The target is an ArsR family transcriptional regulator from Gammaproteobacteria, and the binder is a nanobody; residues in each are numbered sequentially along the chain shown.

Target sequence: MVATTHSLTDETNSVNREAVIQLLKAMANEHRLSILCSLRDGEVAVSELSRTLPLSQSALSQHLAWLRGQKLVTTRRQAQCIYYRLCDDKVSRIIQLLNQLYCEPEHGDASA

Starting nanobody: QVQLVESGGGLVQAGGSLRLSCAASGFTSIFAVTHWYRQAPGKEREWVAAIDLLTGSTHYADSVKGRFTISRDNAKNTVYLQMNSLKPEDTAVYYCNVIRLGFRPGEGSYWGQGTQVTVSS

Folding the sequences together gives this model.
Amino acid sequence: MVATTHSLTDETNSVNREAVIQLLKAMANEHRLSILCSLRDGEVAVSELSRTLPLSQSALSQHLAWLRGQKLVTTRRQAQCIYYRLCDDKVSRIIQLLNQLYCEPEHGDASA
Amino acid sequence: QVQLVESGGGLVQAGGSLRLSCAASGFTSIFAVTHWYRQAPGKEREWVAAIDLLTGSTHYADSVKGRFTISRDNAKNTVYLQMNSLKPEDTAVYYCNVIRLGFRPGEGSYWGQGTQVTVSS
Repeated sequence: MVATTHSLTDETNSVNREAVIQLLKAMANEHRLSILCSLRDGEVAVSELSRTLPLSQSALSQHLAWLRGQKLVTTRRQAQCIYYRLCDDKVSRIIQLLNQLYCEPEHGDASA
Repeated sequence: QVQLVESGGGLVQAGGSLRLSCAASGFTSIFAVTHWYRQAPGKEREWVAAIDLLTGSTHYADSVKGRFTISRDNAKNTVYLQMNSLKPEDTAVYYCNVIRLGFRPGEGSYWGQGTQVTVSS
């Protein structure tokens, strides 16, 4: 059986263009990039993000609210705890690719 | 595999300065945050400062603001804690802790063995 050979790239590019733009806008802020990276492996409590990241509580809250508004992250409440997670695995896979491109060894060319 | 080596501790008179170093080996990711903690005898471990290795963003405990400065040299895979205007209450074993951000499942956190800082009055 010959599989359909139509290009999924055209449909994916059309559907995903806004999602890519939103992700790039999120990553254009250094703090939000670190938040998104922290969420790559699954949900994280706000208290853990606050303890891990070198951000004030107000700055963390502002960035998390912005990411929620852009539908890049979602929340789950359990008792007194709020957990954040990425909305889907596409964001996680993009973060993983960026890590491979810029943070894998041999060429750590972060300097000017 | 991952190793953290603290150095730069010692004995200093009150009002003096020390610079601690935390040199990392076995990974080169900038998607990490380095924390400094300290523990005085008979007390619980206390958070001191943090730096995001990607962004350079810093955060300090109130007890050290204005006196301590955390910085990084990503080319040397090393984080520094410059400690000025030291007080006897700063006496503790200082530990660095590197937390990798979402890069490897199941790992996350690494600790050094600590370096003693003693501030005499």

All the structures here were generated by a model, and the binding outcomes were predicted from those modelled interfaces, not measured.

For the Phe31Trp mutant, we'd expect binding to be weaker than the starting design's. Phe31 sits in the binder's CDR1, where its aromatic ring packed against the target's Cys37, Asn99 and Cys103. Tryptophan is also aromatic but bulkier, and the model could not place the mutant with confidence, so its new contacts are unknown. A plausible reading is that this part of the target had little room for a larger ring. The starting design remained the current lead.

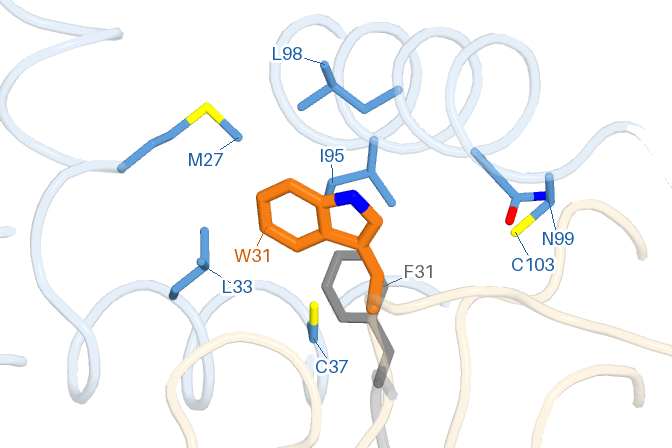
Close-up of the binder's Phe31Trp substitution, with the old side chain in gray, the new one in orange and target residues, including Cys37, Asn99 and Cys103, in blue. These views use one predicted model apiece and draw its polar contacts as dashes; only those that persist from model to model count as bonds in the text.

Due to Val33His, Leu101Gly and Arg104Leu together, the interaction was predicted to be undermined relative to the current lead. Val33, in CDR1, had packed on the target's Pro54. Leu101, in CDR3, had filled a space beside the target's Ser34, Cys37 and Leu53, while Arg104, also in CDR3, had no steady contact. The mutant's own binding pose was uncertain. Glycine has no side chain with which to replace leucine's greasy contacts, which may have contributed, but three substitutions made at once cannot be ranked by blame. The starting design was kept.

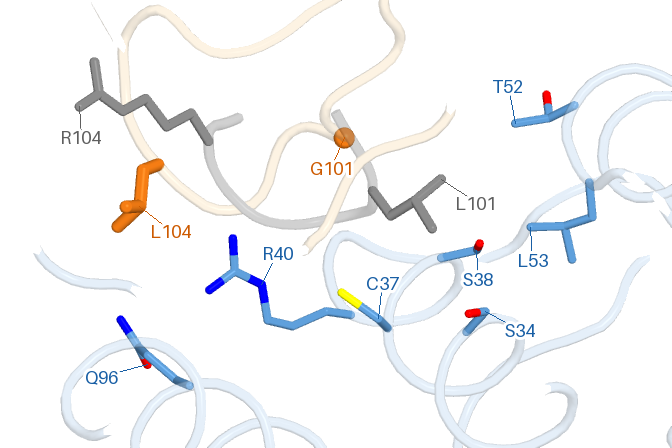
Close-up of Leu101Gly and Arg104Leu laid onto the earlier design's pose, with the target's Ser34, Cys37, Leu53 and Arg40 among the residues drawn.

The predicted binding call for Thr55Ser against the target was a gain. Residue 55 lies in the binder's CDR2, and both the old threonine and the new serine packed on the target's Glu30. Serine keeps the hydroxyl group but loses a methyl, so it is the smaller of two polar side chains. The contact list looked the same before and after, and therefore does not explain the improvement. This mutant became the current lead, and Ser55 was carried forward.

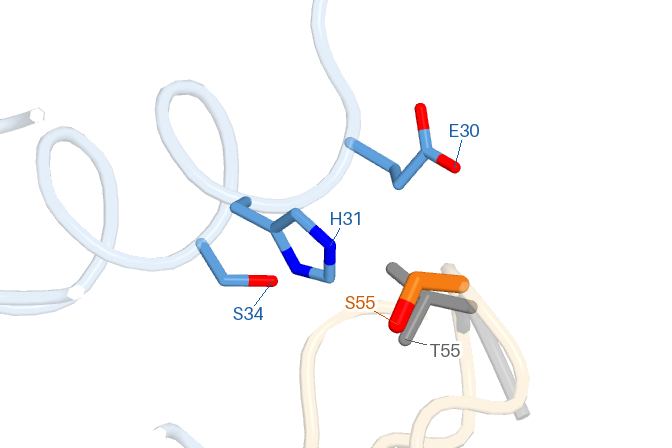
Close-up of the binder's Thr55Ser substitution beside the target's Glu30, His31 and Ser34.

For the mutant combining Ile51Val, Leu101Ile and Gly102Ala, we'd expect binding to be far weaker than the current lead's. Ile51, in CDR2, had only grazed the target's Pro54. In CDR3, Leu101 packed on the target's Ser34, Cys37 and Leu53, and Gly102 formed a backbone-to-backbone hydrogen bond with the target's Cys37. No reliable pose emerged for the mutant. All three changes look mild on paper: isoleucine is as greasy as leucine but differently branched, and alanine adds just one methyl to glycine. Perhaps the fit around CDR3 was tight, though the trio does not show which change mattered. The Ser55 design stayed in place.

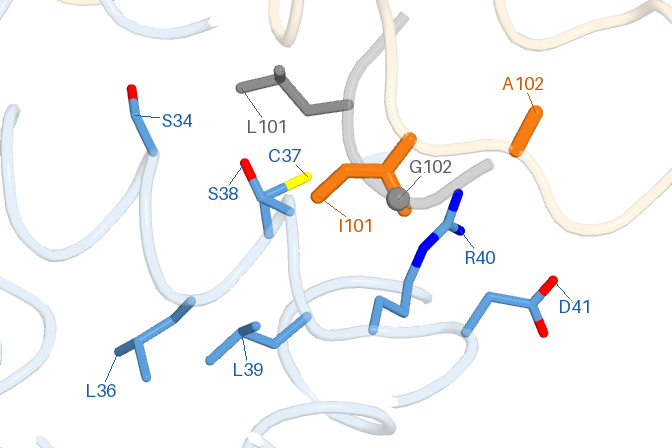
Close-up of Leu101Ile and Gly102Ala laid onto the earlier design's pose, with the target's Ser34, Cys37 and Arg40 among the residues drawn.

Due to Phe103Pro, the interaction was predicted to be badly undermined. Phe103, in CDR3, made only marginal contact with the target's Arg40, so the loss of that touch hardly accounts for so large a drop. The mutant's placement was not dependable either. Proline's ring restricts the backbone, and one possibility is that it disturbed the shape of the loop carrying Leu101 and Gly102. The current lead did not change.

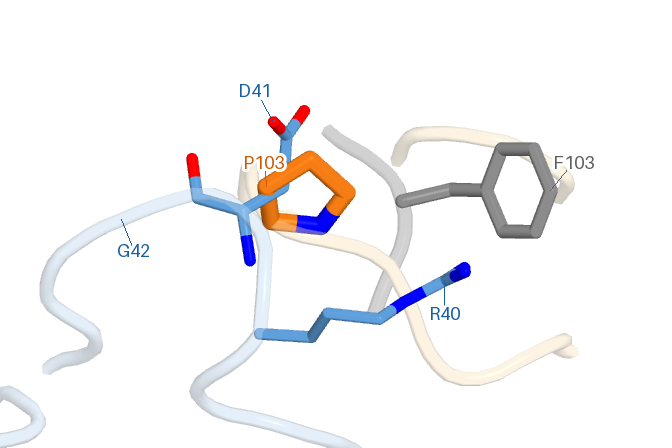
Close-up of the binder's Phe103Pro substitution laid onto the earlier design's pose, near the target's Arg40, Asp41 and Gly42.

The predicted binding call for Gly102Pro against the target was a large loss. This was a single substitution at the CDR3 glycine whose backbone hydrogen-bonded to the backbone of the target's Cys37. The model gave no trustworthy view of what replaced that bond. Glycine is the most flexible residue and proline among the most rigid, so the backbone may no longer have been able to adopt the shape the contact needed. The Ser55 design again went forward.

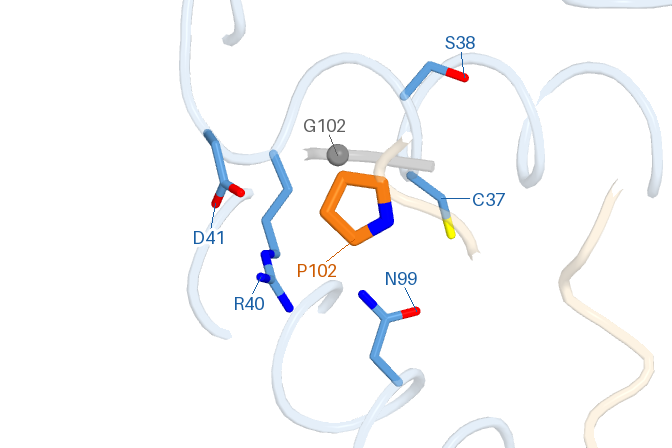
Close-up of the binder's Gly102Pro substitution, with the target's Cys37, Ser38, Arg40, Asp41 and Asn99 drawn.

For the Val33Thr mutant, we'd expect binding to be far weaker than the current lead's. Here the CDR1 valine that packed on the target's Pro54 was changed alone. Threonine is close to valine in size, but has a hydroxyl where valine has a methyl. How it would sit against the target could not be modelled confidently. Since the size barely changed, the added polarity is the likelier problem beside a greasy proline. Val33 was retained.

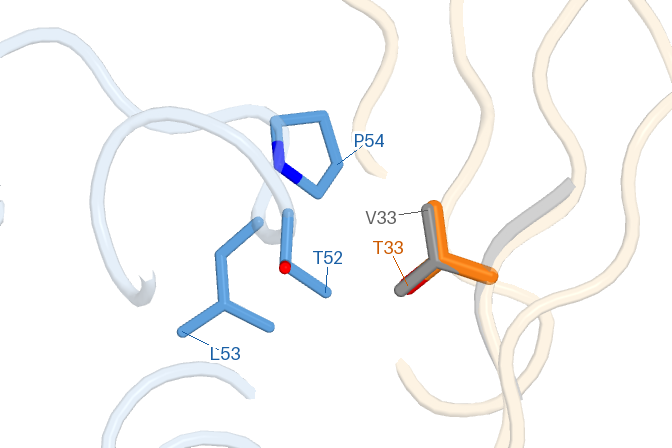
Close-up of the binder's Val33Thr substitution laid onto the earlier design's pose, near the target's Thr52, Leu53 and Pro54.

Due to Asp52Ser, Ser57Pro and Phe103Pro in one mutant, the interaction was predicted to be severely undermined. In CDR2, Asp52 hydrogen-bonded to the target's Ser34 and packed on its Pro54, while Ser57 hydrogen-bonded to the target's His31. In CDR3, Phe103 lightly touched the target's Arg40. The new interface was too uncertain to read. Phe103Pro had already been predicted to be very harmful by itself, so it could account for much of the fall; what the two CDR2 changes added is unclear. None of the three was carried forward.

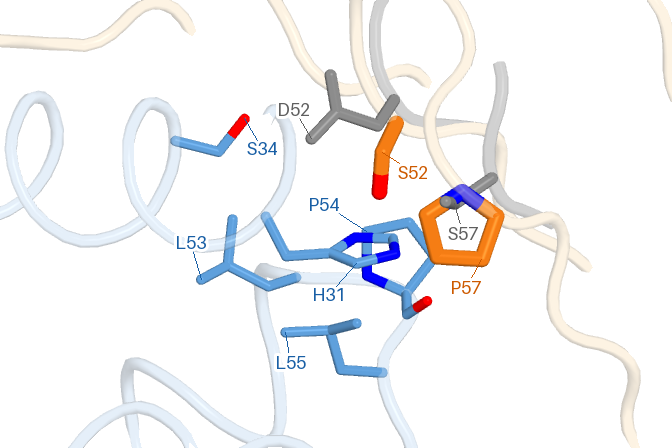
Close-up of Asp52Ser and Ser57Pro laid onto the earlier design's pose, with the target's His31, Ser34 and Pro54 among the residues drawn.

The predicted binding call for Phe31Tyr against the target was a large loss. In the current lead, the CDR1 phenylalanine packed on the target's Leu33, Cys37, Leu98, Asn99 and Cys103. Tyrosine keeps the aromatic ring and adds a hydroxyl, yet the mutant had no clear pose. The extra polar group may have been unwelcome in a largely greasy setting. Alongside the earlier tryptophan result, this suggests that an aromatic ring alone was not enough here. Phe31 stayed.

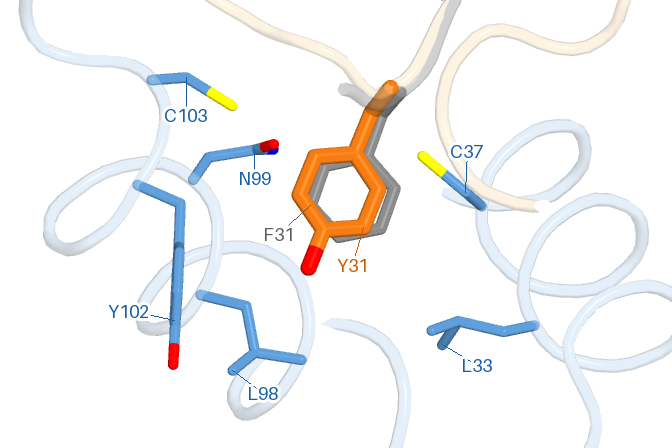
Close-up of the binder's Phe31Tyr substitution laid onto the earlier design's pose, with the target's Leu33, Cys37, Leu98, Asn99, Tyr102 and Cys103 drawn.

For the Ser55Pro mutant, we'd expect binding to be far weaker than the current lead's. Ser55 is the CDR2 residue that packed on the target's Glu30. Its replacement removes a small polar side chain and introduces a rigid ring, and the resulting contacts could not be assigned. Threonine had been usable at this position, so backbone stiffness, lost polarity or both may be to blame. Ser55 was kept.

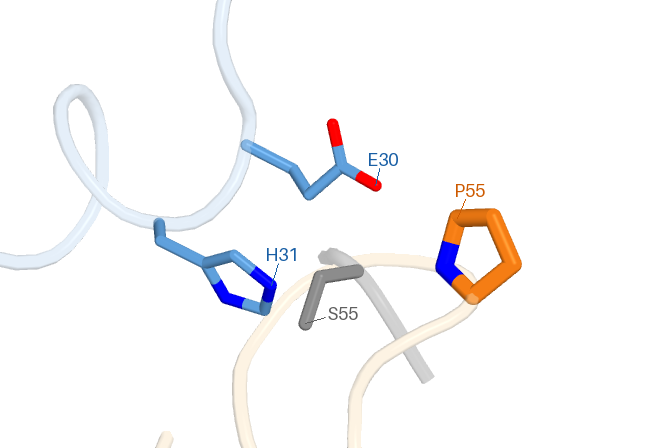
Close-up of the binder's Ser55Pro substitution laid onto the earlier design's pose, beside the target's Glu30 and His31.

Due to Thr28Ile, the interaction was predicted to be essentially undisturbed. Thr28, in CDR1, had only brushed the target's Tyr102, Cys103, Glu104 and Pro105, and Ile28 made no steady contact. Nearby, the binder's Phe27 now packed on the target's Cys103 and Glu104, and the binder's Ser29 gained a hydrogen bond to the target's Asn99. These new contacts may have offset what little was lost. With no clear advantage, the mutant was set aside and the current lead kept Thr28.

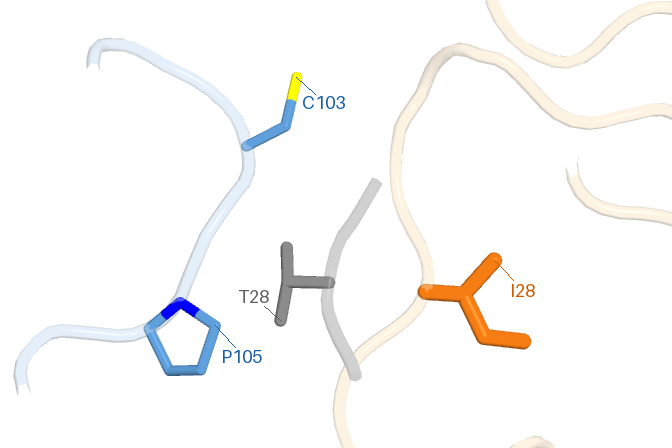
Close-up of the binder's Thr28Ile substitution near the target's Cys103 and Pro105.

The predicted binding call for Ser29Thr against the target was no change. Ser29, also in CDR1, packed on the target's Cys103, and so did Thr29. The substitution adds a methyl while keeping the hydroxyl, a modest change that this spot seemed to accommodate. The current lead went forward with Ser29.

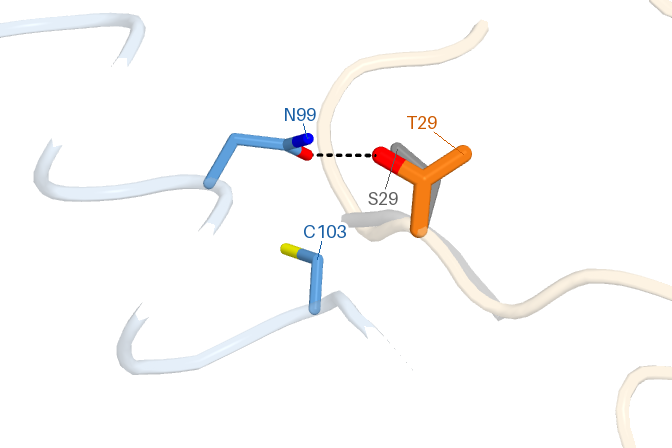
Close-up of the binder's Ser29Thr substitution near the target's Asn99 and Cys103.

For the mutant combining Gly26Arg, Leu54Phe and Ser109Thr, we'd expect binding to be stronger than the current lead's. Residue 26 in CDR1 and residue 109 in CDR3 had no steady target contact before or after. In CDR2, Leu54 had packed on the target's Glu30 and Leu33, and Phe54 packed on the same pair. Phenylalanine's larger aromatic surface might have strengthened that packing, but the three changes were not separated, so the gain belongs to the set. All three entered the new current lead.

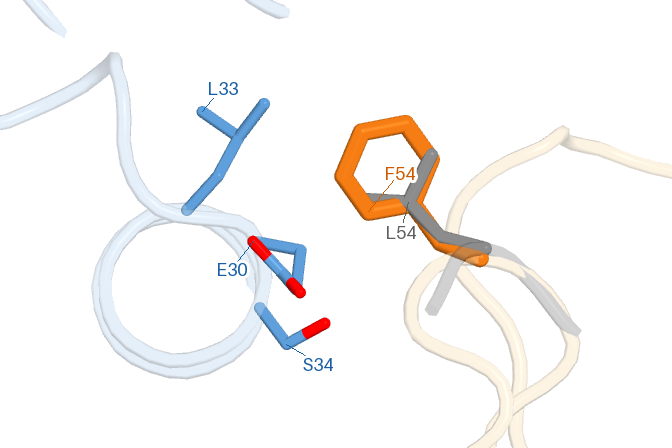
Close-up of the binder's Leu54Phe substitution, with the target's Glu30, Leu33 and Ser34 drawn.

Due to His59Ile, the interaction was predicted to be reinforced. Residue 59 lies in CDR2, and both histidine and isoleucine packed on the target's Pro54. Isoleucine is greasy throughout, whereas histidine's ring is polar, so the new side chain may simply be a better match for proline. As a single substitution, it can take credit for the predicted gain. Ile59 joined the current lead.

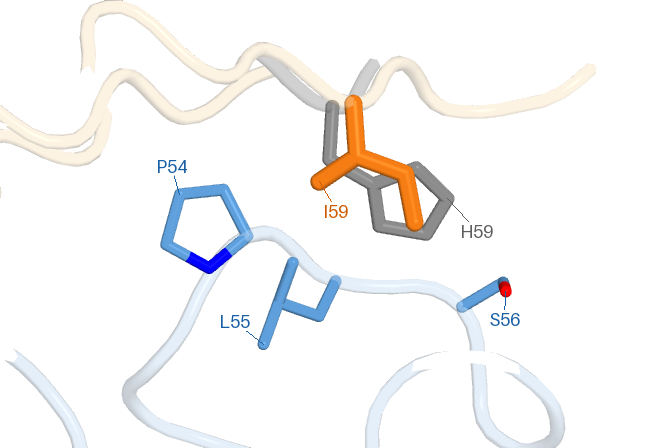
Close-up of the binder's His59Ile substitution near the target's Pro54, Leu55 and Ser56.

The predicted binding call for Asp52Lys, Phe54Trp and Arg100Asn together against the target was a large loss. In CDR2, Asp52 hydrogen-bonded to the target's Ser34 and packed on its Pro54, while Phe54 packed on the target's Glu30 and Leu33. Arg100, in CDR3, had no steady contact. The mutant could not be positioned with confidence. Lysine reverses aspartate's charge and is longer, which may have upset the contacts around Ser34, but the share of each substitution is unknown. The current lead kept all three original residues.

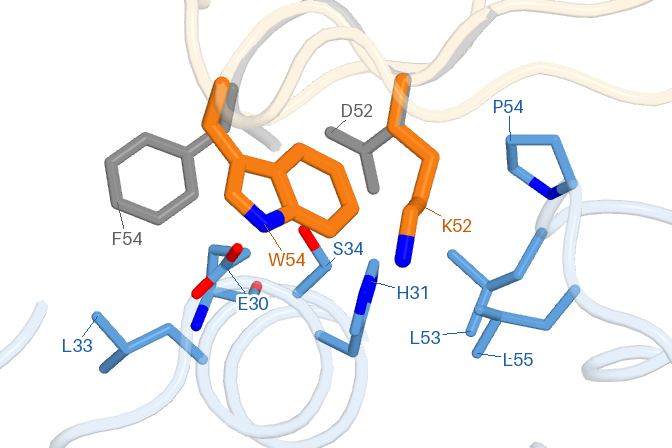
Close-up of Asp52Lys and Phe54Trp laid onto the earlier design's pose, with the target's Glu30, Leu33, Ser34 and Pro54 among the residues drawn.

For the mutant combining Phe27Asn, Thr58Phe and Leu101Asn, we'd expect binding to be far weaker than the current lead's. Phe27, in CDR1, had no steady contact, and Thr58, in CDR2, barely met the target's Pro54. Leu101, in CDR3, did more: its side chain packed on the target's Ser34, Cys37 and Leu53, and its backbone hydrogen-bonded to the target's Arg40. The model offered no firm picture of the new contacts. Putting polar asparagine where leucine made greasy contacts is a likely contributor, though not an isolated one. The lead was unchanged.

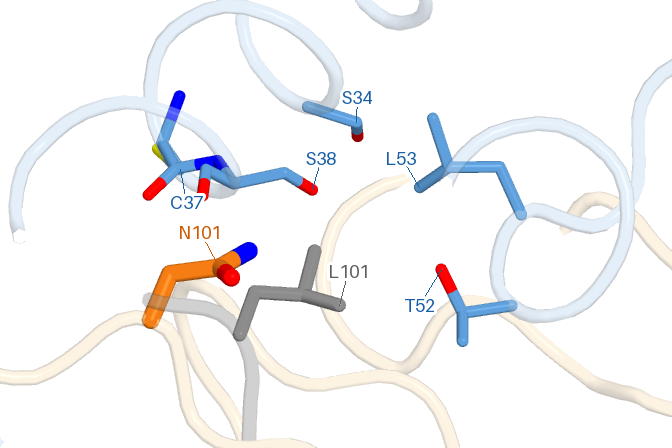
Close-up of the binder's Leu101Asn substitution, with the target's Ser34, Cys37, Ser38, Thr52 and Leu53 drawn.

The best design overall was therefore the one carrying Gly26Arg, Leu54Phe, Thr55Ser, His59Ile and Ser109Thr. Its binding was predicted to be far stronger than the starting design's, with moderate confidence in the modelled interface.

Final nanobody: QVQLVESGGGLVQAGGSLRLSCAASRFTSIFAVTHWYRQAPGKEREWVAAIDLFSGSTIYADSVKGRFTISRDNAKNTVYLQMNSLKPEDTAVYYCNVIRLGFRPGEGTYWGQGTQVTVSS

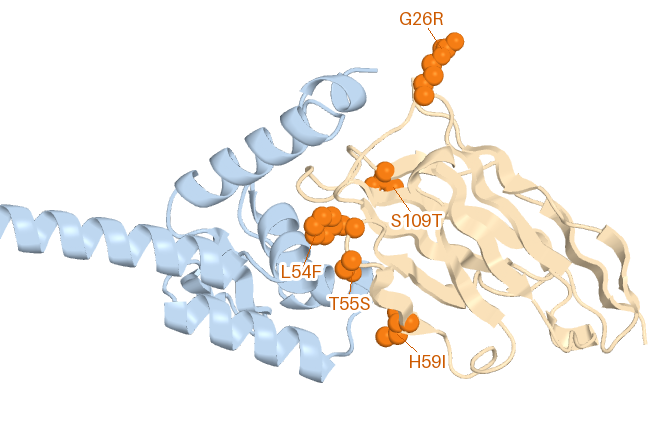
The whole final complex, with the target in pale blue, the binder in pale orange and the side chains that differ from the start shown as orange spheres.

Taken together, the predictions favor a binder that sets greasy side chains against the target's helices and its Pro54 loop, supported by a few well-placed polar contacts. At position 31 they favor phenylalanine: neither the larger tryptophan nor the more polar tyrosine matched it. Val33 and Ile59 both face the target's Pro54, where greasy side chains fared better than threonine at 33 and histidine at 59. Leu101 is worth keeping beside Ser34, Cys37 and Leu53, although its replacements were always tested in groups.

In CDR2, the predictions favor a small polar residue at 55, with serine ahead of threonine, and are compatible with phenylalanine at 54, whose separate benefit is unproven. Asp52, with its hydrogen bond to the target's Ser34, is a sensible residue to preserve, but it too was changed only in company. In CDR3, Gly102 should stay flexible. Proline is best avoided at 55, 102 and 103, where each single substitution was predicted to be very costly. Positions 28 and 29 look more forgiving, at least toward the isoleucine and threonine tried there.